The target is methylated-DNA--protein-cysteine methyltransferase.

Target sequence: MKNAFCYETMIGKIVIIENGTAITHAYLGEDIPNGVDIIETSLLKQAKNELIEYLDGKRKKFNISLEPNGTEFQQKVWNSLKEIPYGKTYSYKDIAENIGNVKACRAVGMANNKNPIMIFIPCHRVIGSNGKLVGYAGGLDMKEKLLQIEKQNIDKLS

Starting minibinder sequence: QMTVDELENLMYQKVAGYPKKMRFFKAQFRELRAVKDPEEKQAFFNEIREWIYDFIKEIEENQ

Here is the predicted structure of the unmutated complex.
Amino acid sequence: MKNAFCYETMIGKIVIIENGTAITHAYLGEDIPNGVDIIETSLLKQAKNELIEYLDGKRKKFNISLEPNGTEFQQKVWNSLKEIPYGKTYSYKDIAENIGNVKACRAVGMANNKNPIMIFIPCHRVIGSNGKLVGYAGGLDMKEKLLQIEKQNIDKLS
Amino acid sequence: QMTVDELENLMYQKVAGYPKKMRFFKAQFRELRAVKDPEEKQAFFNEIREWIYDFIKEIEENQ
Repeated sequence: MKNAFCYETMIGKIVIIENGTAITHAYLGEDIPNGVDIIETSLLKQAKNELIEYLDGKRKKFNISLEPNGTEFQQKVWNSLKEIPYGKTYSYKDIAENIGNVKACRAVGMANNKNPIMIFIPCHRVIGSNGKLVGYAGGLDMKEKLLQIEKQNIDKLS
Repeated sequence: QMTVDELENLMYQKVAGYPKKMRFFKAQFRELRAVKDPEEKQAFFNEIREWIYDFIKEIEENQ
């Protein structure tokens, strides 16, 4: 009972997947997995509208329900990411401290890059203190773009 | 339980047909072996293992 739709946005094509009650995935591209129906549900439309509002600088918080699938460690990391305020950034070390495992910076980096619901879970708000952590940098240009959107709009709204 | 070498060997066996993913995992093993703190190394190993297992599951489901 999974439904997906691909949306054209100012940052490119984004696939969003929902499970009937919550968003489970949001990622760049147009690839939709086998076994998922291509149907624009009301939940997907809500997620897309909130995403577009965020990209336009008009939304700082999401109301859509999220259900990422992952290990207990990954869930701790992703929950900590949600606490990073709009327009702010934390380091991987900050996240490791927040989840109670100060020796897990590289593991936090891996979990951050494994985030299945981009933007809604703000992995772009985490930056490496050394810039060399093994992370999947497929979003580096995207990360910079999202941070710039937040920087431009937090100043304008105050 | 599973050693670093055993996990890397599993990766080579199962991921061989996916060159981009192979390069990504090889980079993680290189970084993992450079980690000196045992607790940090274990946490990093666990996350690499989960990613490899998830990818193997994805491969097997797509046949």

All structures and effects on binding described here were computed rather than measured, and reflect how a structure prediction model judged the interface.

## Trial 1: E47D

E47D came out far behind the starting design in the prediction. The binder's Glu47, on helix 3, had rested against the target's Phe73, Ala107 and Met110 and hydrogen-bonded to Gln74. With aspartate, the binder could not be placed reliably. The charge was the same but the side chain was one carbon shorter, suggesting that reach mattered here.

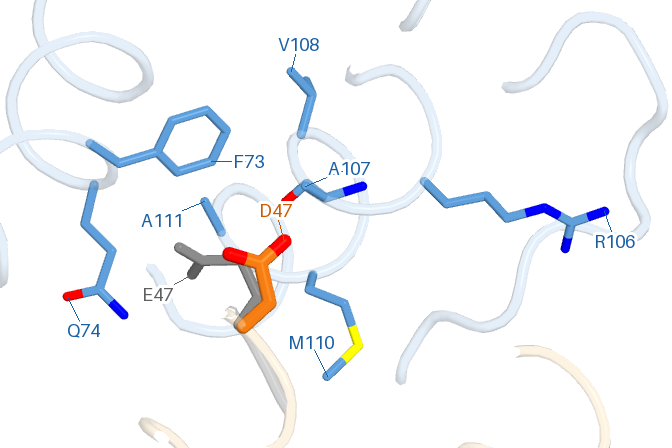
E47D overlaid on the earlier pose near Phe73, Gln74, Ala107 and Met110, with the old side chain gray, the new one orange and target residues blue. Here and below, any dashes link polar atoms that lie close in one sampled model; only those that persist from model to model count as bonds in the text.

## Trial 2: E39K

E39K was predicted to bind much worse. The binder's Glu39, also on helix 3, had only grazed the target's Lys103, yet the variant had no dependable docked position. Setting one positive charge near another may have caused repulsion.

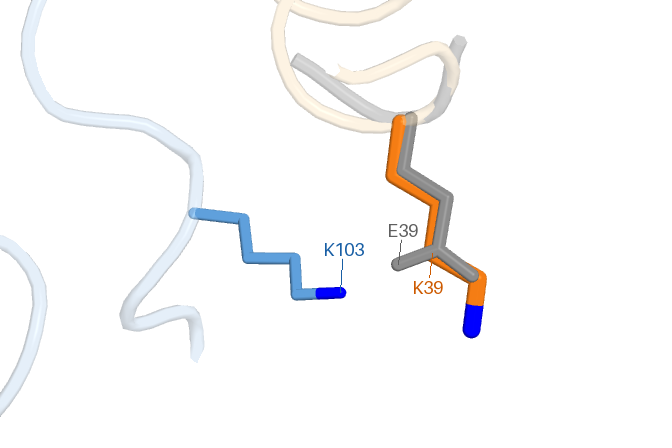
E39K beside the target's Lys103.

## Trial 3: E39Y+N62G

E39Y+N62G was predicted to be strongly deleterious. The binder's Glu39 had lightly touched the target's Lys103, and Asn62, at the end of helix 3, had brushed the target's Asn34. The variant's placement was uncertain. Losing the acid could explain both this result and E39K, although glycine might also have loosened the helix end.

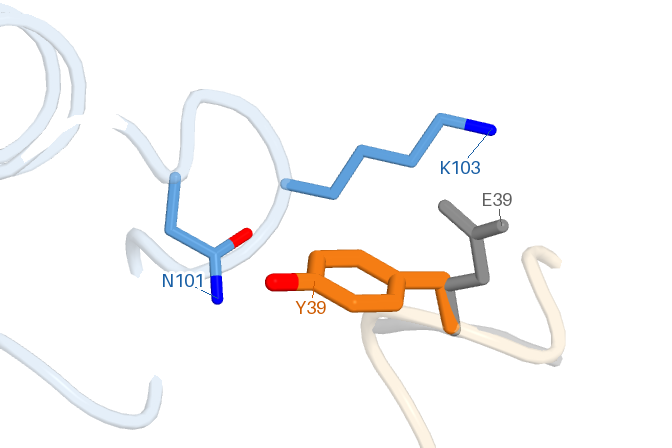
E39Y overlaid on the earlier pose, with the target's Asn101 and Lys103.

## Trial 4: E47Y

In the prediction, E47Y fell far behind. The binder's Glu47 had fitted among the target's Phe73, Gln74, Ala107 and Met110, whereas tyrosine gave no trustworthy complex. With both a smaller and a larger residue faring poorly, the site appeared to favor glutamate's slim stem and polar tip.

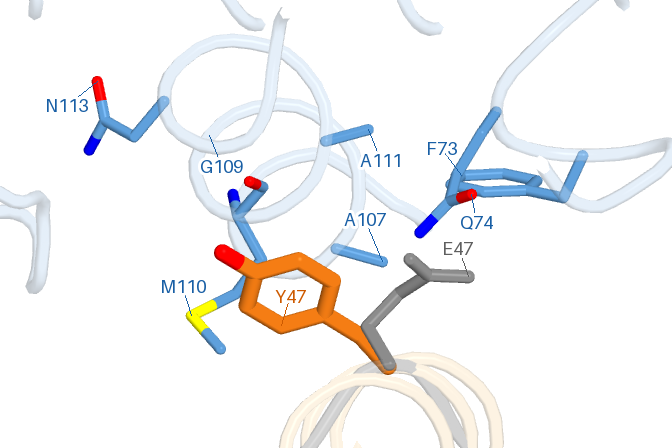
E47Y overlaid on the earlier pose, among the target's Phe73, Gln74, Ala107 and Met110.

## Trial 5: E40D+A43K

The pair E40D+A43K was predicted to bind far worse. On binder helix 3, Glu40 had lain against the target's Lys103 and formed a salt bridge with Arg106, while Ala43 had skimmed Ala104 and Ala107. No clear binding arrangement emerged for the variant. A new lysine near this positive patch was a plausible cause, but the two mutations could not be separated.

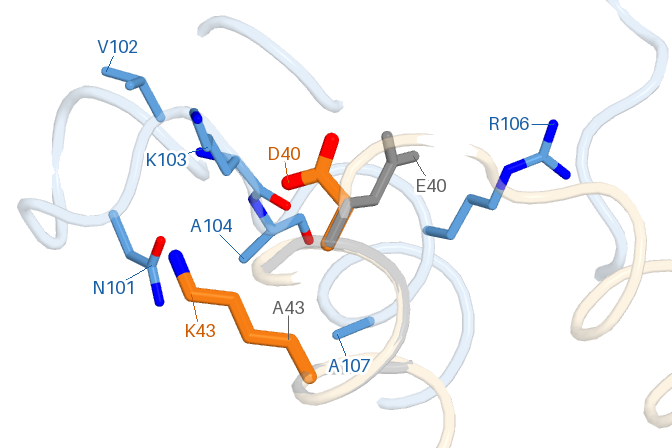
E40D+A43K overlaid on the earlier pose, near the target's Lys103, Ala104, Arg106 and Ala107.

## Trial 6: W51F

W51F came out far ahead in the prediction and became the current lead. Like the tryptophan it replaced on helix 3, the binder's Phe51 sat against the target's Met110, Asn113 and Lys114. The binder's Phe24, on helix 2, also gained contact with Asn113. The smaller ring may have let the binder settle more closely while still providing a flat, nonpolar face.

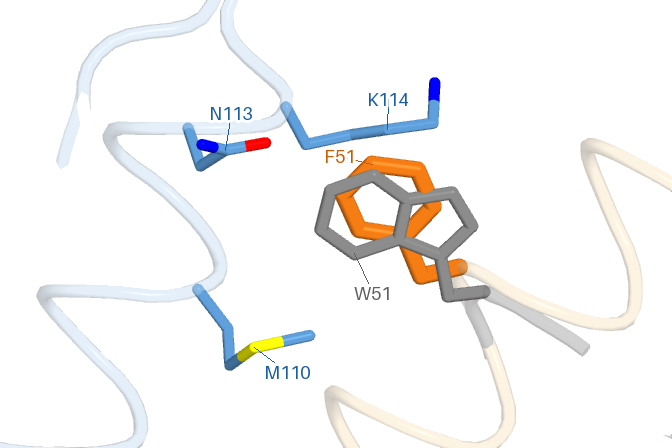
W51F against the target's Met110, Asn113 and Lys114.

## Trial 7: I48L

I48L was predicted to bind worse than the current lead. Ile48, on binder helix 3, had pressed against the target's Met110, which leucine hardly reached. The binder's Glu31 also lost its packing against Arg106, and Glu61 lost a backbone hydrogen bond to the target's Asn34. Since the two side chains are isomers, branching shape probably made the difference.

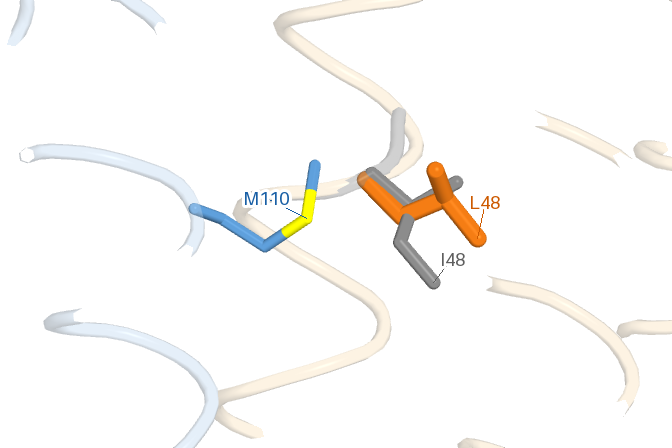
I48L next to the target's Met110.

## Trial 8: E47I+Q63R

E47I+Q63R was predicted to be highly deleterious. The binder's Glu47 had contacted the target's Phe73, Ala107 and Met110 and hydrogen-bonded to Gln74, while the terminal Gln63 had only brushed Asn34. The variant could not be docked with any certainty. Earlier results pointed toward position 47, though this pairing could not establish that.

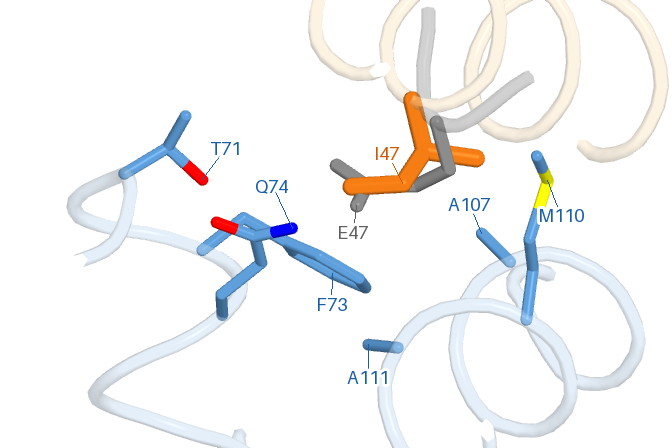
E47I among the target's Phe73, Gln74, Ala107 and Met110.

## Trial 9: E31Q+E39L

With E31Q+E39L, the design came out well behind in the prediction, by a large margin. In the current lead, Glu31 on binder helix 2 formed a salt bridge with the target's Arg106, and Glu39 formed another with Lys103. Gln31 kept only a glancing contact, and Leu39 had no consistent partner. Removing two negative charges from opposite this positive patch probably explained the drop, though each one's share was unknown.

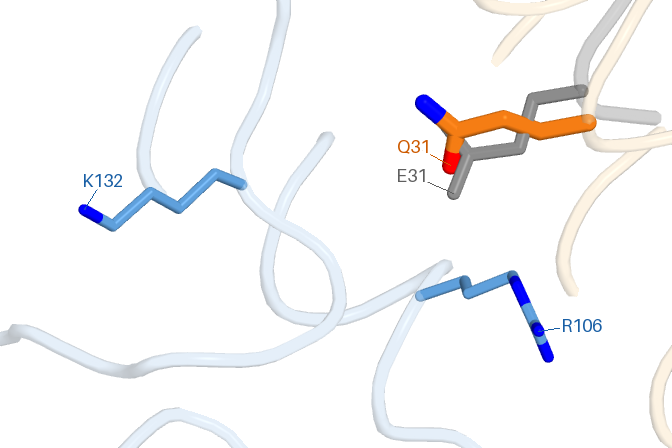
E31Q with the target's Arg106 and Lys132.

## Trial 10: Q28A+E40D

Q28A+E40D was predicted to bind better, and both mutations joined W51F in the current lead. On binder helix 2, Gln28 had leaned on the target's Met110, whereas alanine just skimmed Met110 and Leu133. Glu40, which in the preceding lead lay against the target's Lys103, gave way to an aspartate that formed a salt bridge with Arg106.

Either that charge pair or reduced crowding near Met110 could have helped. Asp40 was evidently acceptable in this setting, which cast more suspicion on Lys43 in trial 5.

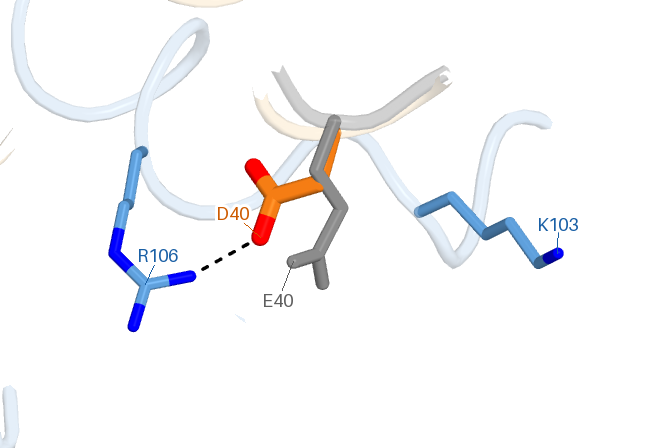
E40D with the target's Lys103 and Arg106.

## Trial 11: F51L

The prediction put F51L far behind the current lead. The binder's Phe51 had covered the target's Met110, Asn113 and Lys114, but leucine left the complex poorly defined. Smaller was therefore not simply better. Taken with W51F, this suggested that the site favored an aromatic ring of moderate size.

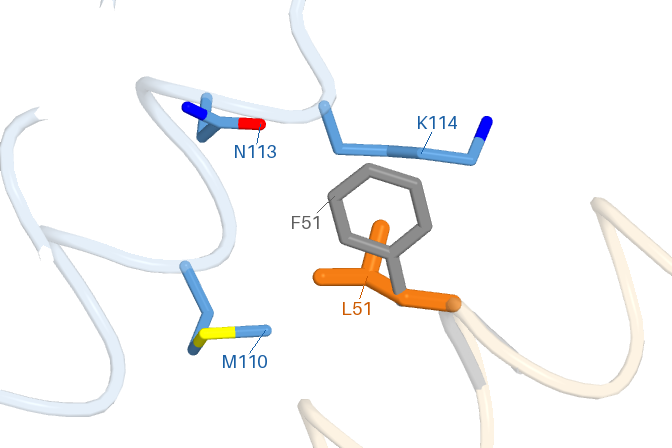
F51L overlaid on the earlier pose, by the target's Met110, Asn113 and Lys114.

## Trial 12: E31P

E31P was predicted to bind much worse. The binder's Glu31 had contacted the target's Leu133 and Arg106, forming a salt bridge with the latter, and the proline variant had no reliable placement. Proline removed the charge and, lacking a backbone amide hydrogen, may also have distorted helix 2.

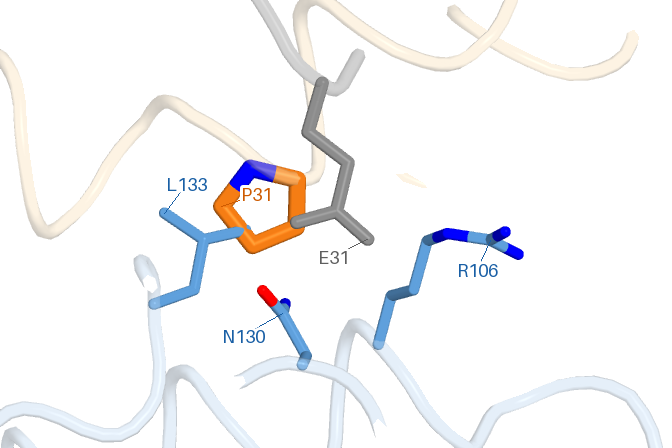
E31P overlaid on the earlier pose, near the target's Arg106 and Leu133.

## Trial 13: A27S+A28K

A27S+A28K came out behind in the prediction. On binder helix 2, Ala27 had grazed the target's Lys132, and serine kept no regular contact. Lys28 lay more fully against the target's Met110 than alanine had, so added contact did not guarantee improvement. Its bulk or positive charge may have been unwelcome, but serine's weaker helix preference could also have contributed.

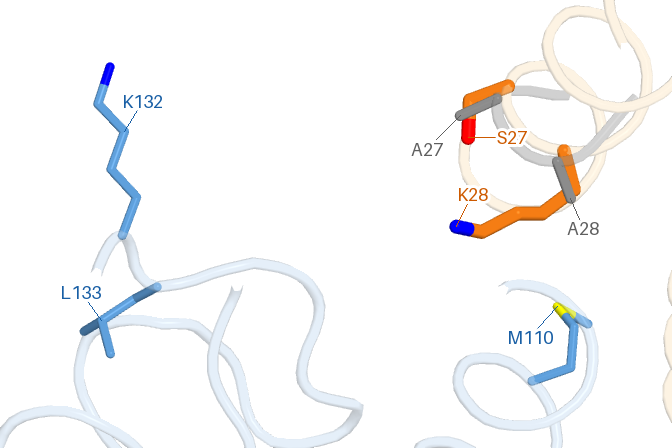
A27S+A28K with the target's Met110, Lys132 and Leu133.

## Trial 14: E61D

E61D was predicted to be roughly neutral and was not carried forward. Glu61, near the end of binder helix 3, had only lightly touched the target's Asn34, while Asp61 made a backbone hydrogen bond to it. Side-chain length seemed to matter little at this edge of the interface.

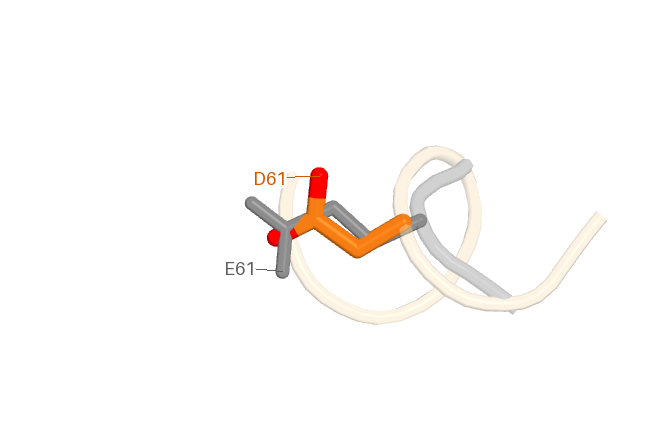
E61D, with no target residue close enough to be drawn.

## Trial 15: F44D

F44D was predicted to be severely deleterious. Phe44, on binder helix 3, had nestled against the target's Arg106, Met110 and Leu133, and with aspartate no convincing complex formed. Despite the nearby arginine, an acid was a poor substitute, probably because it removed a broad hydrophobic surface and put a charge beside nonpolar side chains.

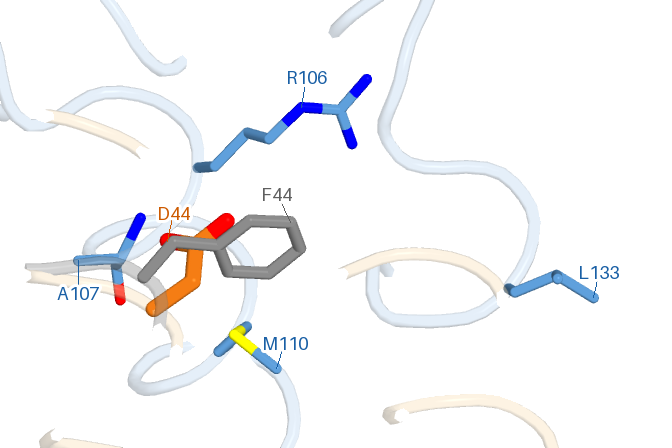
F44D among the target's Arg106, Ala107, Met110 and Leu133.

## Trial 16: E31Y

E31Y also landed far behind in the prediction. The binder's Glu31 had paired with the target's Arg106 and touched Leu133, but the tyrosine variant's position was unresolved. Tyrosine fits into a helix more readily than proline, so the simplest explanation covering Gln31, Pro31 and Tyr31 was loss of the negative charge.

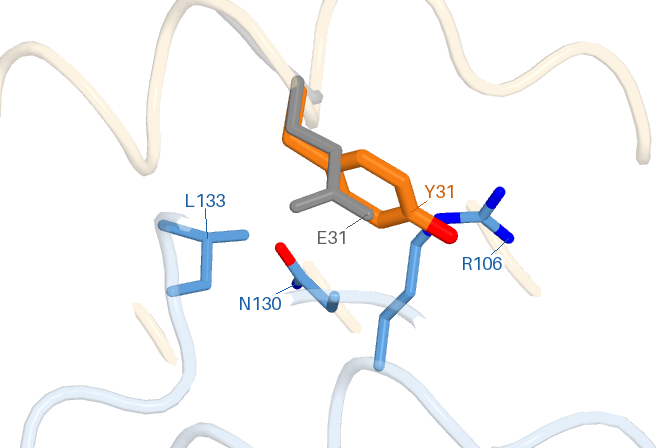
E31Y overlaid on the earlier pose, near the target's Arg106 and Leu133.

## Trial 17: E47I

On its own, E47I was predicted to bind far worse. In the current lead, the binder's Glu47 rested against the target's Phe73, Ala107 and Met110, and isoleucine again left the docking uncertain. A large drop thus did not require Q63R. Even among these nonpolar neighbors, a branched hydrophobic residue apparently could not replace glutamate's reach and polar end.

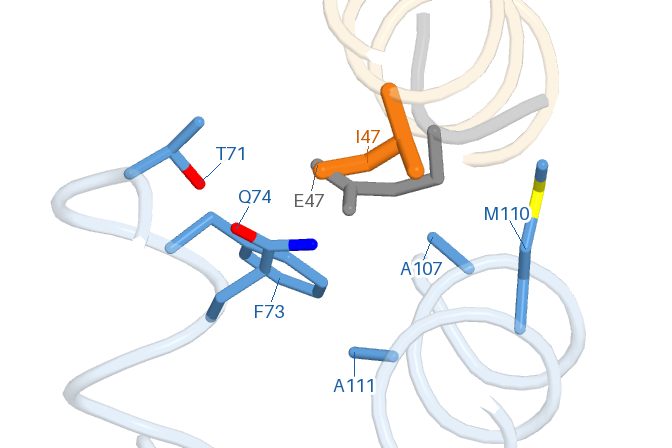
E47I with the target's Phe73, Gln74, Ala107 and Met110.

## Trial 18: A43L

A43L was predicted to be beneficial and was added to the current lead. Ala43, on binder helix 3, had scarcely reached the target's Ala107, whereas leucine settled against Lys103 and Ala104. It probably filled spare room along the lysine's hydrocarbon stem without bringing the positive charge that Lys43 had carried in trial 5.

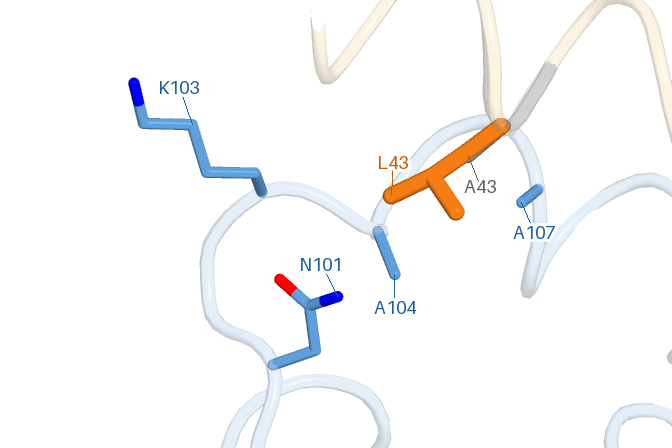
A43L with the target's Lys103, Ala104 and Ala107.

## Trial 19: F24K

F24K came out far behind in the prediction. Phe24, on binder helix 2, had lain against the target's Met110 and Asn113, while lysine found no lasting partner. The binder's Glu39 gained a hydrogen bond to the target's Asn101, but Glu31 lost its packing against Arg106, and Asn62 lost its contacts with Pro33 and the Asn34 backbone. Such scattered changes suggested that the ring had helped hold the whole binder in position.

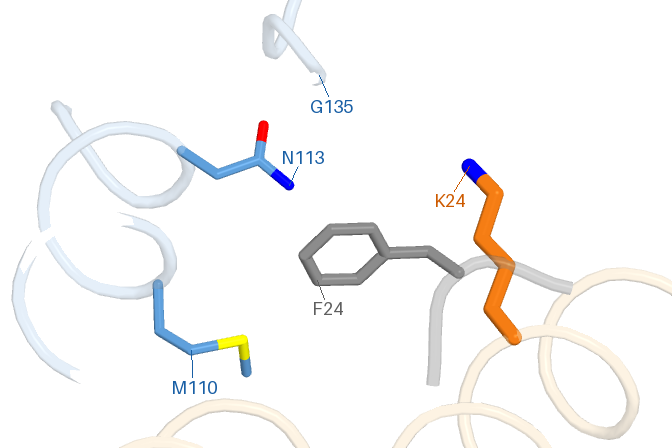
F24K near the target's Met110 and Asn113.

## The final design

The best design overall was the lead from trial 18, carrying Q28A+E40D+A43L+W51F. It was predicted to bind far better than the starting design, and its interface was modelled with confidence.

Final sequence: QMTVDELENLMYQKVAGYPKKMRFFKAAFRELRAVKDPEDKQLFFNEIREFIYDFIKEIEENQ

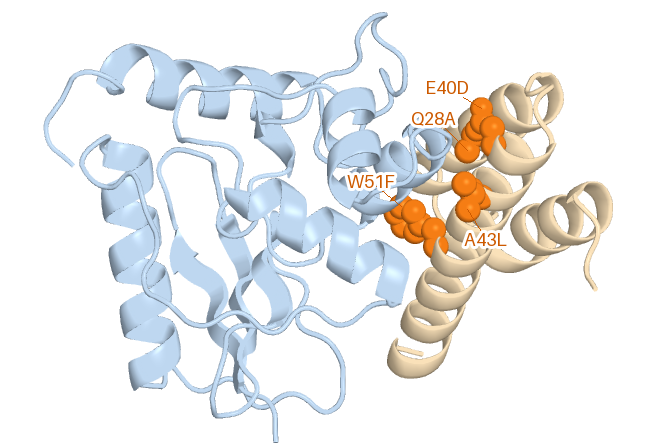
The final complex, with the target pale blue, the binder pale orange and the side chains that differ from the start as orange spheres.

## What this target wants from a binder

The predictions favored a closely fitted hydrophobic cluster around the target's Met110, built from the binder's Phe24, Phe44, Ile48 and Phe51. Position 51 did best with phenylalanine, ahead of tryptophan and far ahead of leucine, and position 48 preferred isoleucine to leucine. Beside this cluster, binder position 47 favored glutamate, which reached the target's Phe73, Ala107 and Met110 and hydrogen-bonded to Gln74 in the final model.

Opposite the target's Lys103 and Arg106, the predictions favored acids. The binder's Glu31 and Asp40 paired with Arg106, while Asp37 paired with Lys103 and Glu39 lay against it. Leucine at binder position 43 added useful nonpolar contact there. Ala28 and Asp40 helped as a pair, so neither earned separate credit. The binder's Asp54 formed a further salt bridge with the target's Lys114, though it was never varied, nor was Asp37. At the edge, position 61 accepted either acid.

The changes to avoid, according to the predictions, were charged replacements for Phe24 or Phe44, loss of the aromatic ring at 51, aspartate, tyrosine or isoleucine at 47, removal of the acids at 31 or 39, and new positive charge facing the target's Lys103 and Arg106.